Mutating a nanobody against an Lrp/AsnC family regulator

A largely helical surface that mixes leucine and aromatic rings with amide side chains posed an awkward chemical problem: a binder had to cover the greasy atoms without stranding the polar ones. The site belonged to an Lrp/AsnC family transcriptional regulator from Pectinatus, and the binder was a nanobody. All structures were computed, as was every verdict on whether a mutation helped, hurt or preserved binding.

Target sequence: MDNLDIKILYLLKENSRITIKEISKKINLTAPAVKSRINKLVESKLIESFTIKISRSLEKRNLIAFITLFMKTTAHAQLQHFLKNNICVVEAYRISGQGCYLIKVIYENDDELVAFLNNISLYGTHQINTTIEQVK

Starting nanobody: DVQLVESGGGLVQPGGSLRLSCAASESIFSDENMAWYRQGPGEQRELVAVIDSEGDAIYADSVKGRFTISRDNAKNMVYLLMSNLRPEDTAVYYCNREGLSPWGQGTQVTVSS

Numbering ran sequentially along each chain, without an antibody scheme. Initially, the nanobody's CDR1 lay against the target's Gln78 and His81, CDR2 against Gln78, Leu122 and Tyr123, and CDR3 against Phe82, Asn85 and Tyr123, while the framework reached Asn119. Each design was made from and compared with the incumbent, the best design up to that point.

Under Val50Leu + Leu100Lys, predicted binding improved, and this design became the incumbent. In CDR2, Leu50 rested on the target's Gln78 as valine had, while in CDR3, Lys100 only grazed the target's Asn85, against which leucine had packed. The binder's Glu98 switched its hydrogen bond from Tyr123 to His81, and its Asn33 lost one to the Gln78 backbone. These contacts did not explain the gain, and neither mutation could be credited alone.

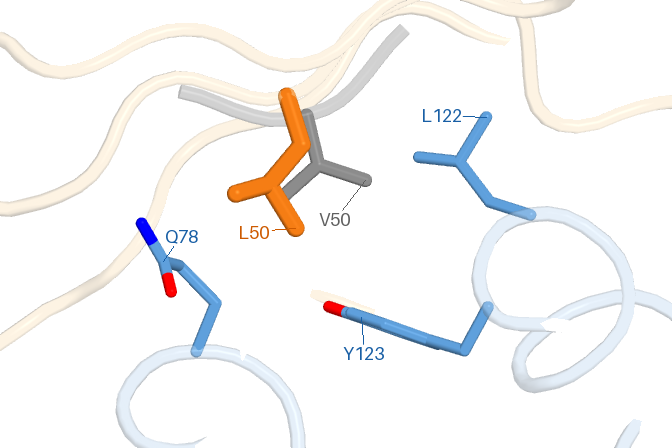
Val50Leu beside the target's Gln78, Leu122 and Tyr123, with the old side chain gray, the new one orange and target residues blue. Only one of the repeated predictions is pictured each time, with dashes for its possible hydrogen bonds; the text goes by what most predictions agree on, which may be fewer bonds.

With Leu50Trp installed, the nanobody was predicted to be a far inferior binder. No reliable pose emerged, so the new contacts were unknown. The space that leucine occupied beside the target's Gln78 was probably too small for an indole ring.

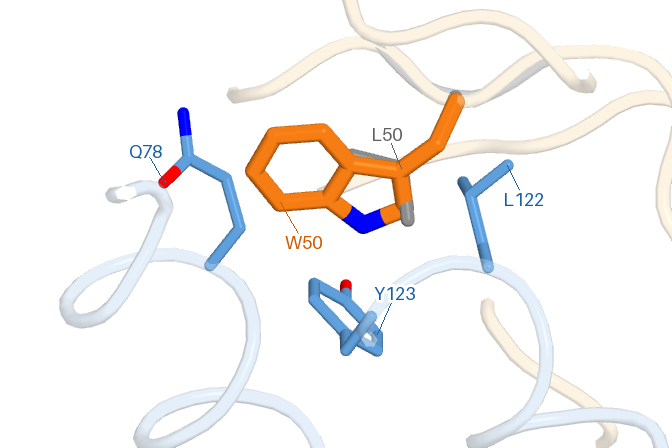
Leu50Trp, overlaid on the incumbent's pose, near the target's Gln78, Leu122 and Tyr123.

In the Ile58Met variant, the modelled interaction was weakened. This CDR2 isoleucine had packed on the target's Ala75, Leu122 and Tyr123; methionine kept those contacts and added Thr73 and Gln78. Touching more residues was not enough, perhaps because a flexible chain pays more to be held still.

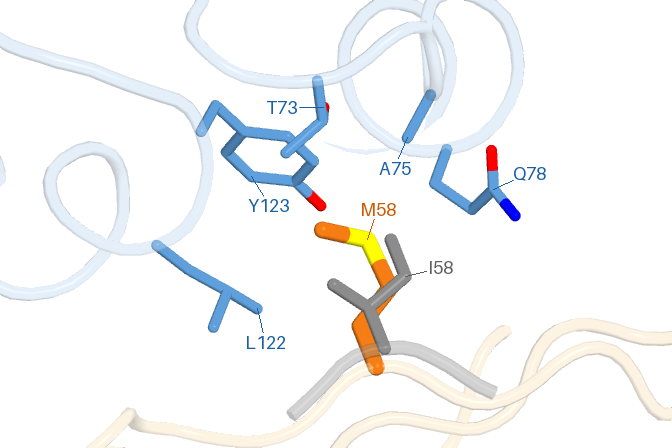
Ile58Met among the target's Thr73, Ala75, Gln78, Leu122 and Tyr123.

Predicted binding under Glu32Asp + Ile58Val was severely impaired, and the complex could not be modelled with confidence. Glu32, in CDR1, had made no consistent target contact, whereas Ile58 had covered a hydrophobic patch. Shortening either side chain could have been responsible.

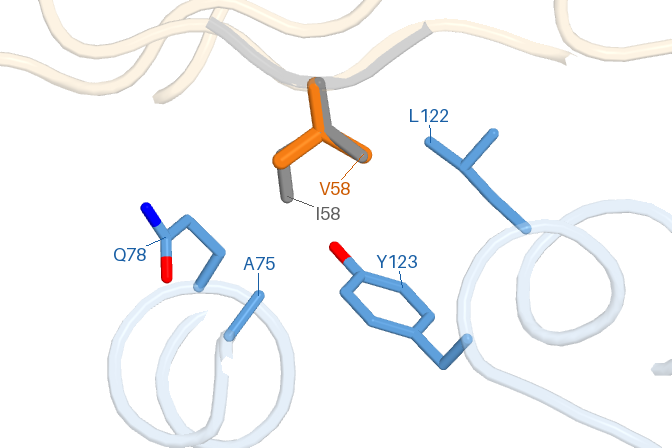
Ile58Val, overlaid on the incumbent's pose, near the target's Ala75, Gln78, Leu122 and Tyr123.

Ile58Leu gave a superior binder in the calculations and became the incumbent. Leucine retained the target's Ala75, Leu122 and Tyr123 and also reached Thr73. The backbone of framework Leu47 gained a hydrogen bond to the target's Asn118, while Glu98 lost its bond to His81. Moving the branch one carbon outward may have improved the fit without methionine's floppiness.

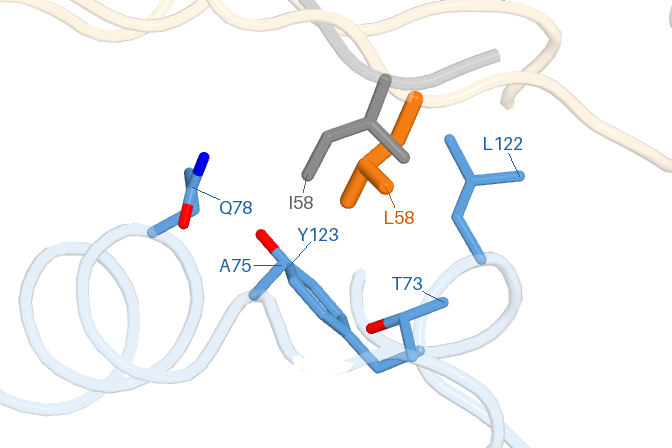
Ile58Leu among the target's Thr73, Ala75, Gln78, Leu122 and Tyr123.

In the Glu98Gln variant, the predicted interaction was strengthened, making it the new incumbent. Like glutamate, this CDR3 glutamine lay on the target's Phe82, but it also hydrogen-bonded to Tyr123 and the Asn119 backbone. An amide can donate as well as accept hydrogen bonds and is cheaper to bury than a carboxylate, which plausibly suited these aromatic surroundings. The binder's Leu50 now packed on Leu122 and Tyr123, and its Leu47 on Asn118. These gains came despite the loss of the binder's Asp52 hydrogen bond to Gln78 and its Asp61 salt bridge to Lys72.

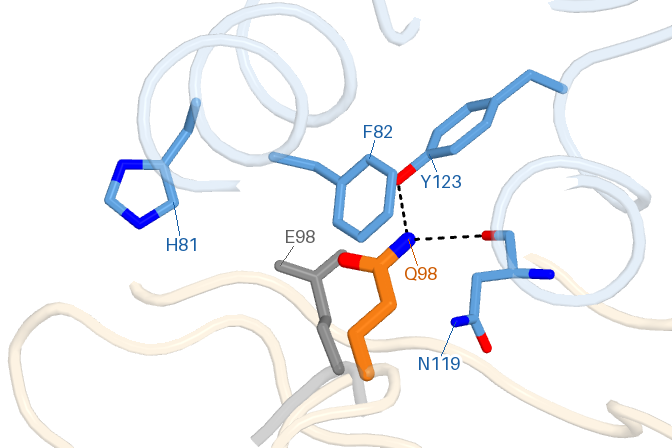
Glu98Gln beside the target's His81, Phe82, Asn119 and Tyr123.

Computed binding under Glu32Ile was greatly impaired. Both side chains merely brushed the target's His81, but the neighboring binder residue, Asp31, lost its backbone hydrogen bond to that histidine. A branched, hydrophobic residue may have distorted CDR1.

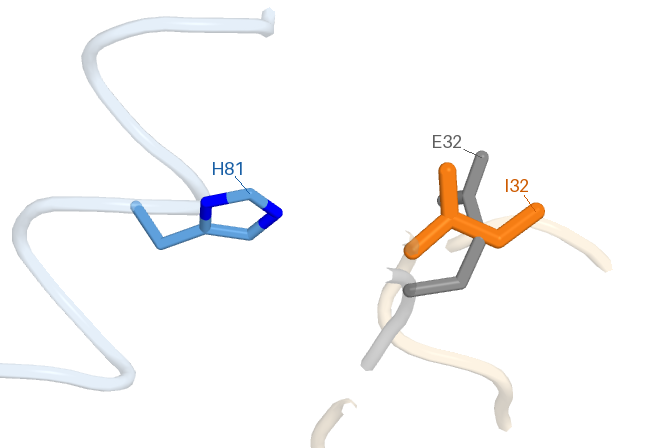
Glu32Ile near the target's His81.

With Asn33Lys installed, the nanobody was expected to bind far less well, and it found no dependable pose. In the incumbent, this CDR1 asparagine packed on the target's Gln78 and again hydrogen-bonded to its backbone. A long, charged chain probably could not reproduce that close fit.

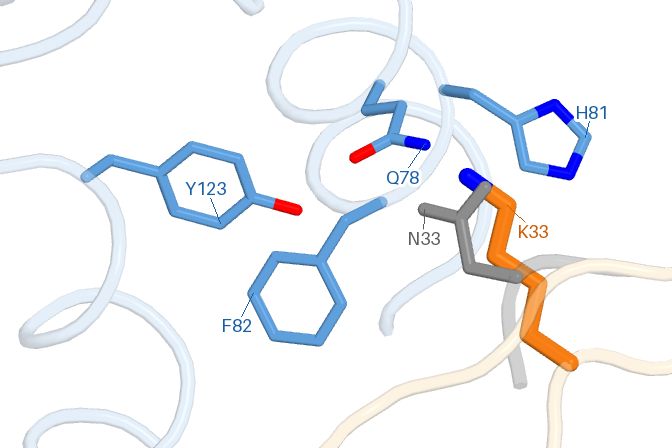
Asn33Lys near the target's Gln78, His81, Phe82 and Tyr123.

In the Leu58Met variant, the modelled interaction was weakened. Methionine held the target's Thr73, Leu122 and Tyr123 but gave up Ala75, and the binder's Asp56 lost a backbone hydrogen bond to Gln78. Methionine had now trailed both isoleucine and leucine, suggesting that shape mattered more than reach.

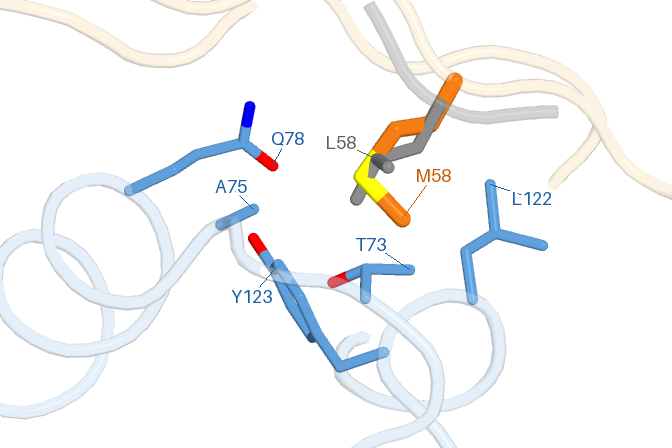
Leu58Met among the target's Thr73, Ala75, Gln78, Leu122 and Tyr123.

Predicted binding under Asn33Gln + Lys100Pro was impaired. Gln33 kept asparagine's contacts with the target's Gln78 and added packing on His81, while Pro100 skimmed Ile87 instead of Asn85. The Asp61 salt bridge returned, and the binder's Gln98 gained contacts with Asn119 but lost its hydrogen bond to Tyr123. Either the longer amide or the rigid proline might have displaced Gln98.

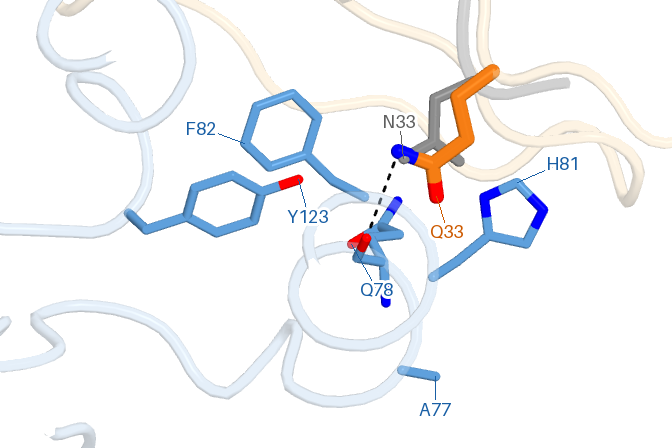
Asn33Gln near the target's Gln78, His81, Phe82 and Tyr123.

With Lys100Ser installed, the nanobody was predicted to be a roughly equivalent binder, so the incumbent stayed. Serine gave up lysine's marginal contact with the target's Asn85, while the binder's Tyr37, Gln98 and Gly99 drew closer to Asn119. Lysine's charge and length apparently contributed little.

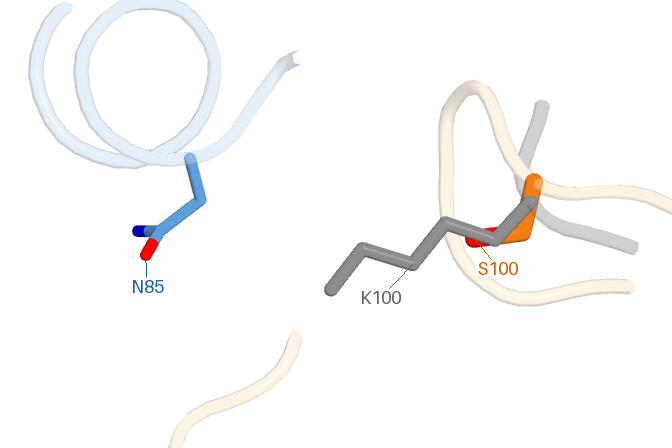
Lys100Ser near the target's Asn85.

In the Ile51Asp + Gly99Ala variant, the computed interaction was much weakened. Before and after, position 51 in CDR2 hardly met the target's Gln78, and position 99 in CDR3 hardly met Asn119. Although Gln98 gained packing on Asn119, the binder's Asp56 lost its bond to Gln78 and Leu58 left Ala75. Position 51 usually faces a nanobody's core, so a charge there may have unsettled CDR2, though losing glycine's flexibility could also have mattered.

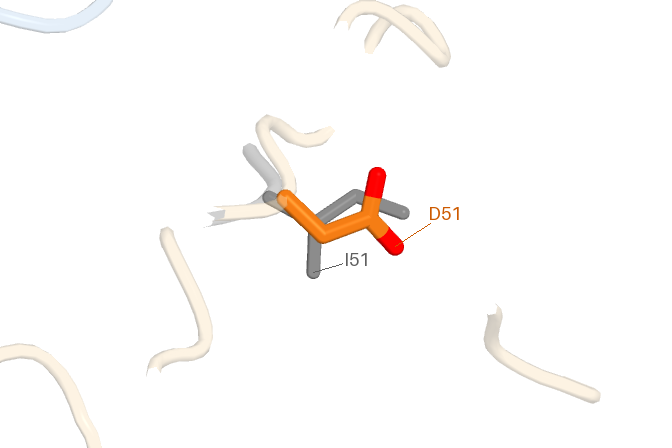
Ile51Asp, with no target residue close enough to be drawn.

Predicted binding under Leu50Tyr was severely impaired, with no credible pose. Leucine had nestled against the target's Leu122 and Tyr123. As with tryptophan, a rigid ring probably demanded more room than was available.

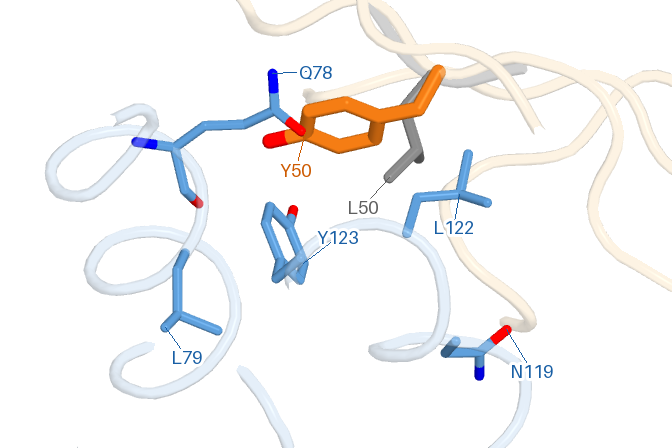
Leu50Tyr, overlaid on the incumbent's pose, near the target's Gln78, Leu122 and Tyr123.

Leu50Val + Gln98Asp gave a far inferior binder in the calculations. Val50 touched the target's Gln78 instead of Leu122 and Tyr123, and Asp98 stayed on Phe82 but made neither of glutamine's hydrogen bonds. The binder also lost the packing of Leu47 on Asn118 and Leu58 on Ala75, along with the Asp56 bond to Gln78. Both replacements seemed too short, and aspartate brought back a charge, but their effects could not be separated.

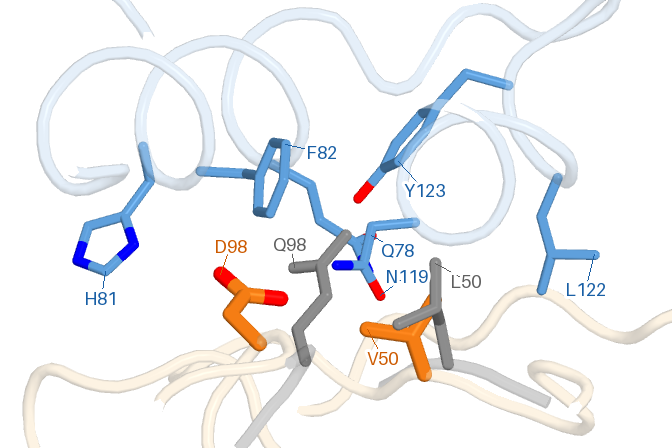
Leu50Val + Gln98Asp near the target's Gln78, Phe82, Asn119, Leu122 and Tyr123.

In the Leu50Tyr + Ile51Ser variant, the predicted interaction was greatly weakened, and the pose was again uncertain. Tyrosine alone had already had this effect when it replaced the leucine lying on the target's Leu122 and Tyr123. Shrinking the adjacent Ile51, which had scarcely reached the target, offered no rescue.

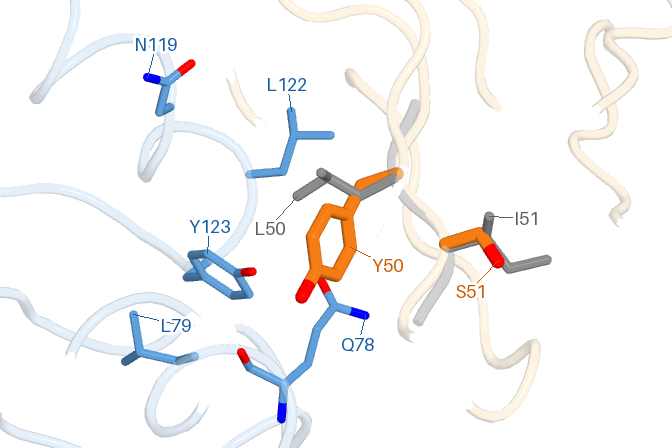
Leu50Tyr + Ile51Ser, overlaid on the incumbent's pose, near the target's Gln78, Leu122 and Tyr123.

Predicted binding under Asp31Tyr was essentially preserved, and the incumbent was retained. This CDR1 residue hydrogen-bonded to the target's His81 through its backbone in both cases, which probably explained why such different side chains were tolerated.

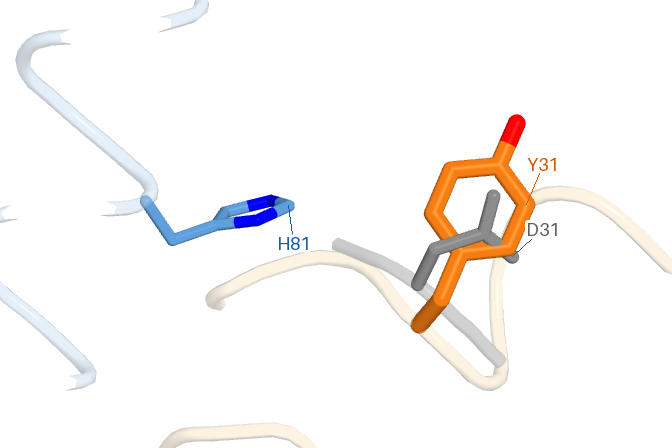
Asp31Tyr beside the target's His81.

The best design overall therefore carried Val50Leu + Ile58Leu + Glu98Gln + Leu100Lys. It was predicted to bind far better than the starting nanobody, although its interface was modelled with only moderate confidence.

Final nanobody: DVQLVESGGGLVQPGGSLRLSCAASESIFSDENMAWYRQGPGEQRELVALIDSEGDALYADSVKGRFTISRDNAKNMVYLLMSNLRPEDTAVYYCNRQGKSPWGQGTQVTVSS

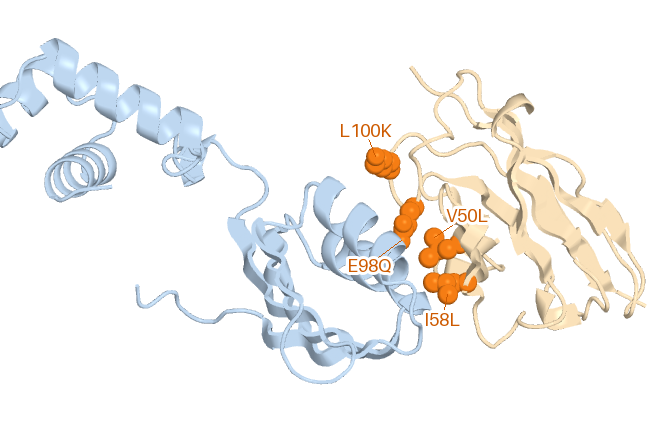
The final complex, with the target pale blue, the binder pale orange and the side chains that differ from the start shown as orange spheres.

The predictions favored a binder that covered the target's Leu122 and Tyr123 with medium-sized aliphatic side chains, here leucines at 47, 50 and 58, with Leu58 extending to Thr73 and Ala75. They favored neutral amides alongside: Gln98 lying on the target's Phe82 and bonding to Asn119 and Tyr123, and Asn33 bonding to the Gln78 backbone. The binder's Tyr37 and backbone groups at 31, 45, 47 and 56 supplied further hydrogen bonds. Position 31 tolerated tyrosine and position 100 serine, whereas Glu32, Ile51 and Gly99 seemed safest left alone despite their minimal contact. The predictions disfavored aromatic rings at 50, methionine at 58, an acid at 98, lysine at 33 and isoleucine at 32.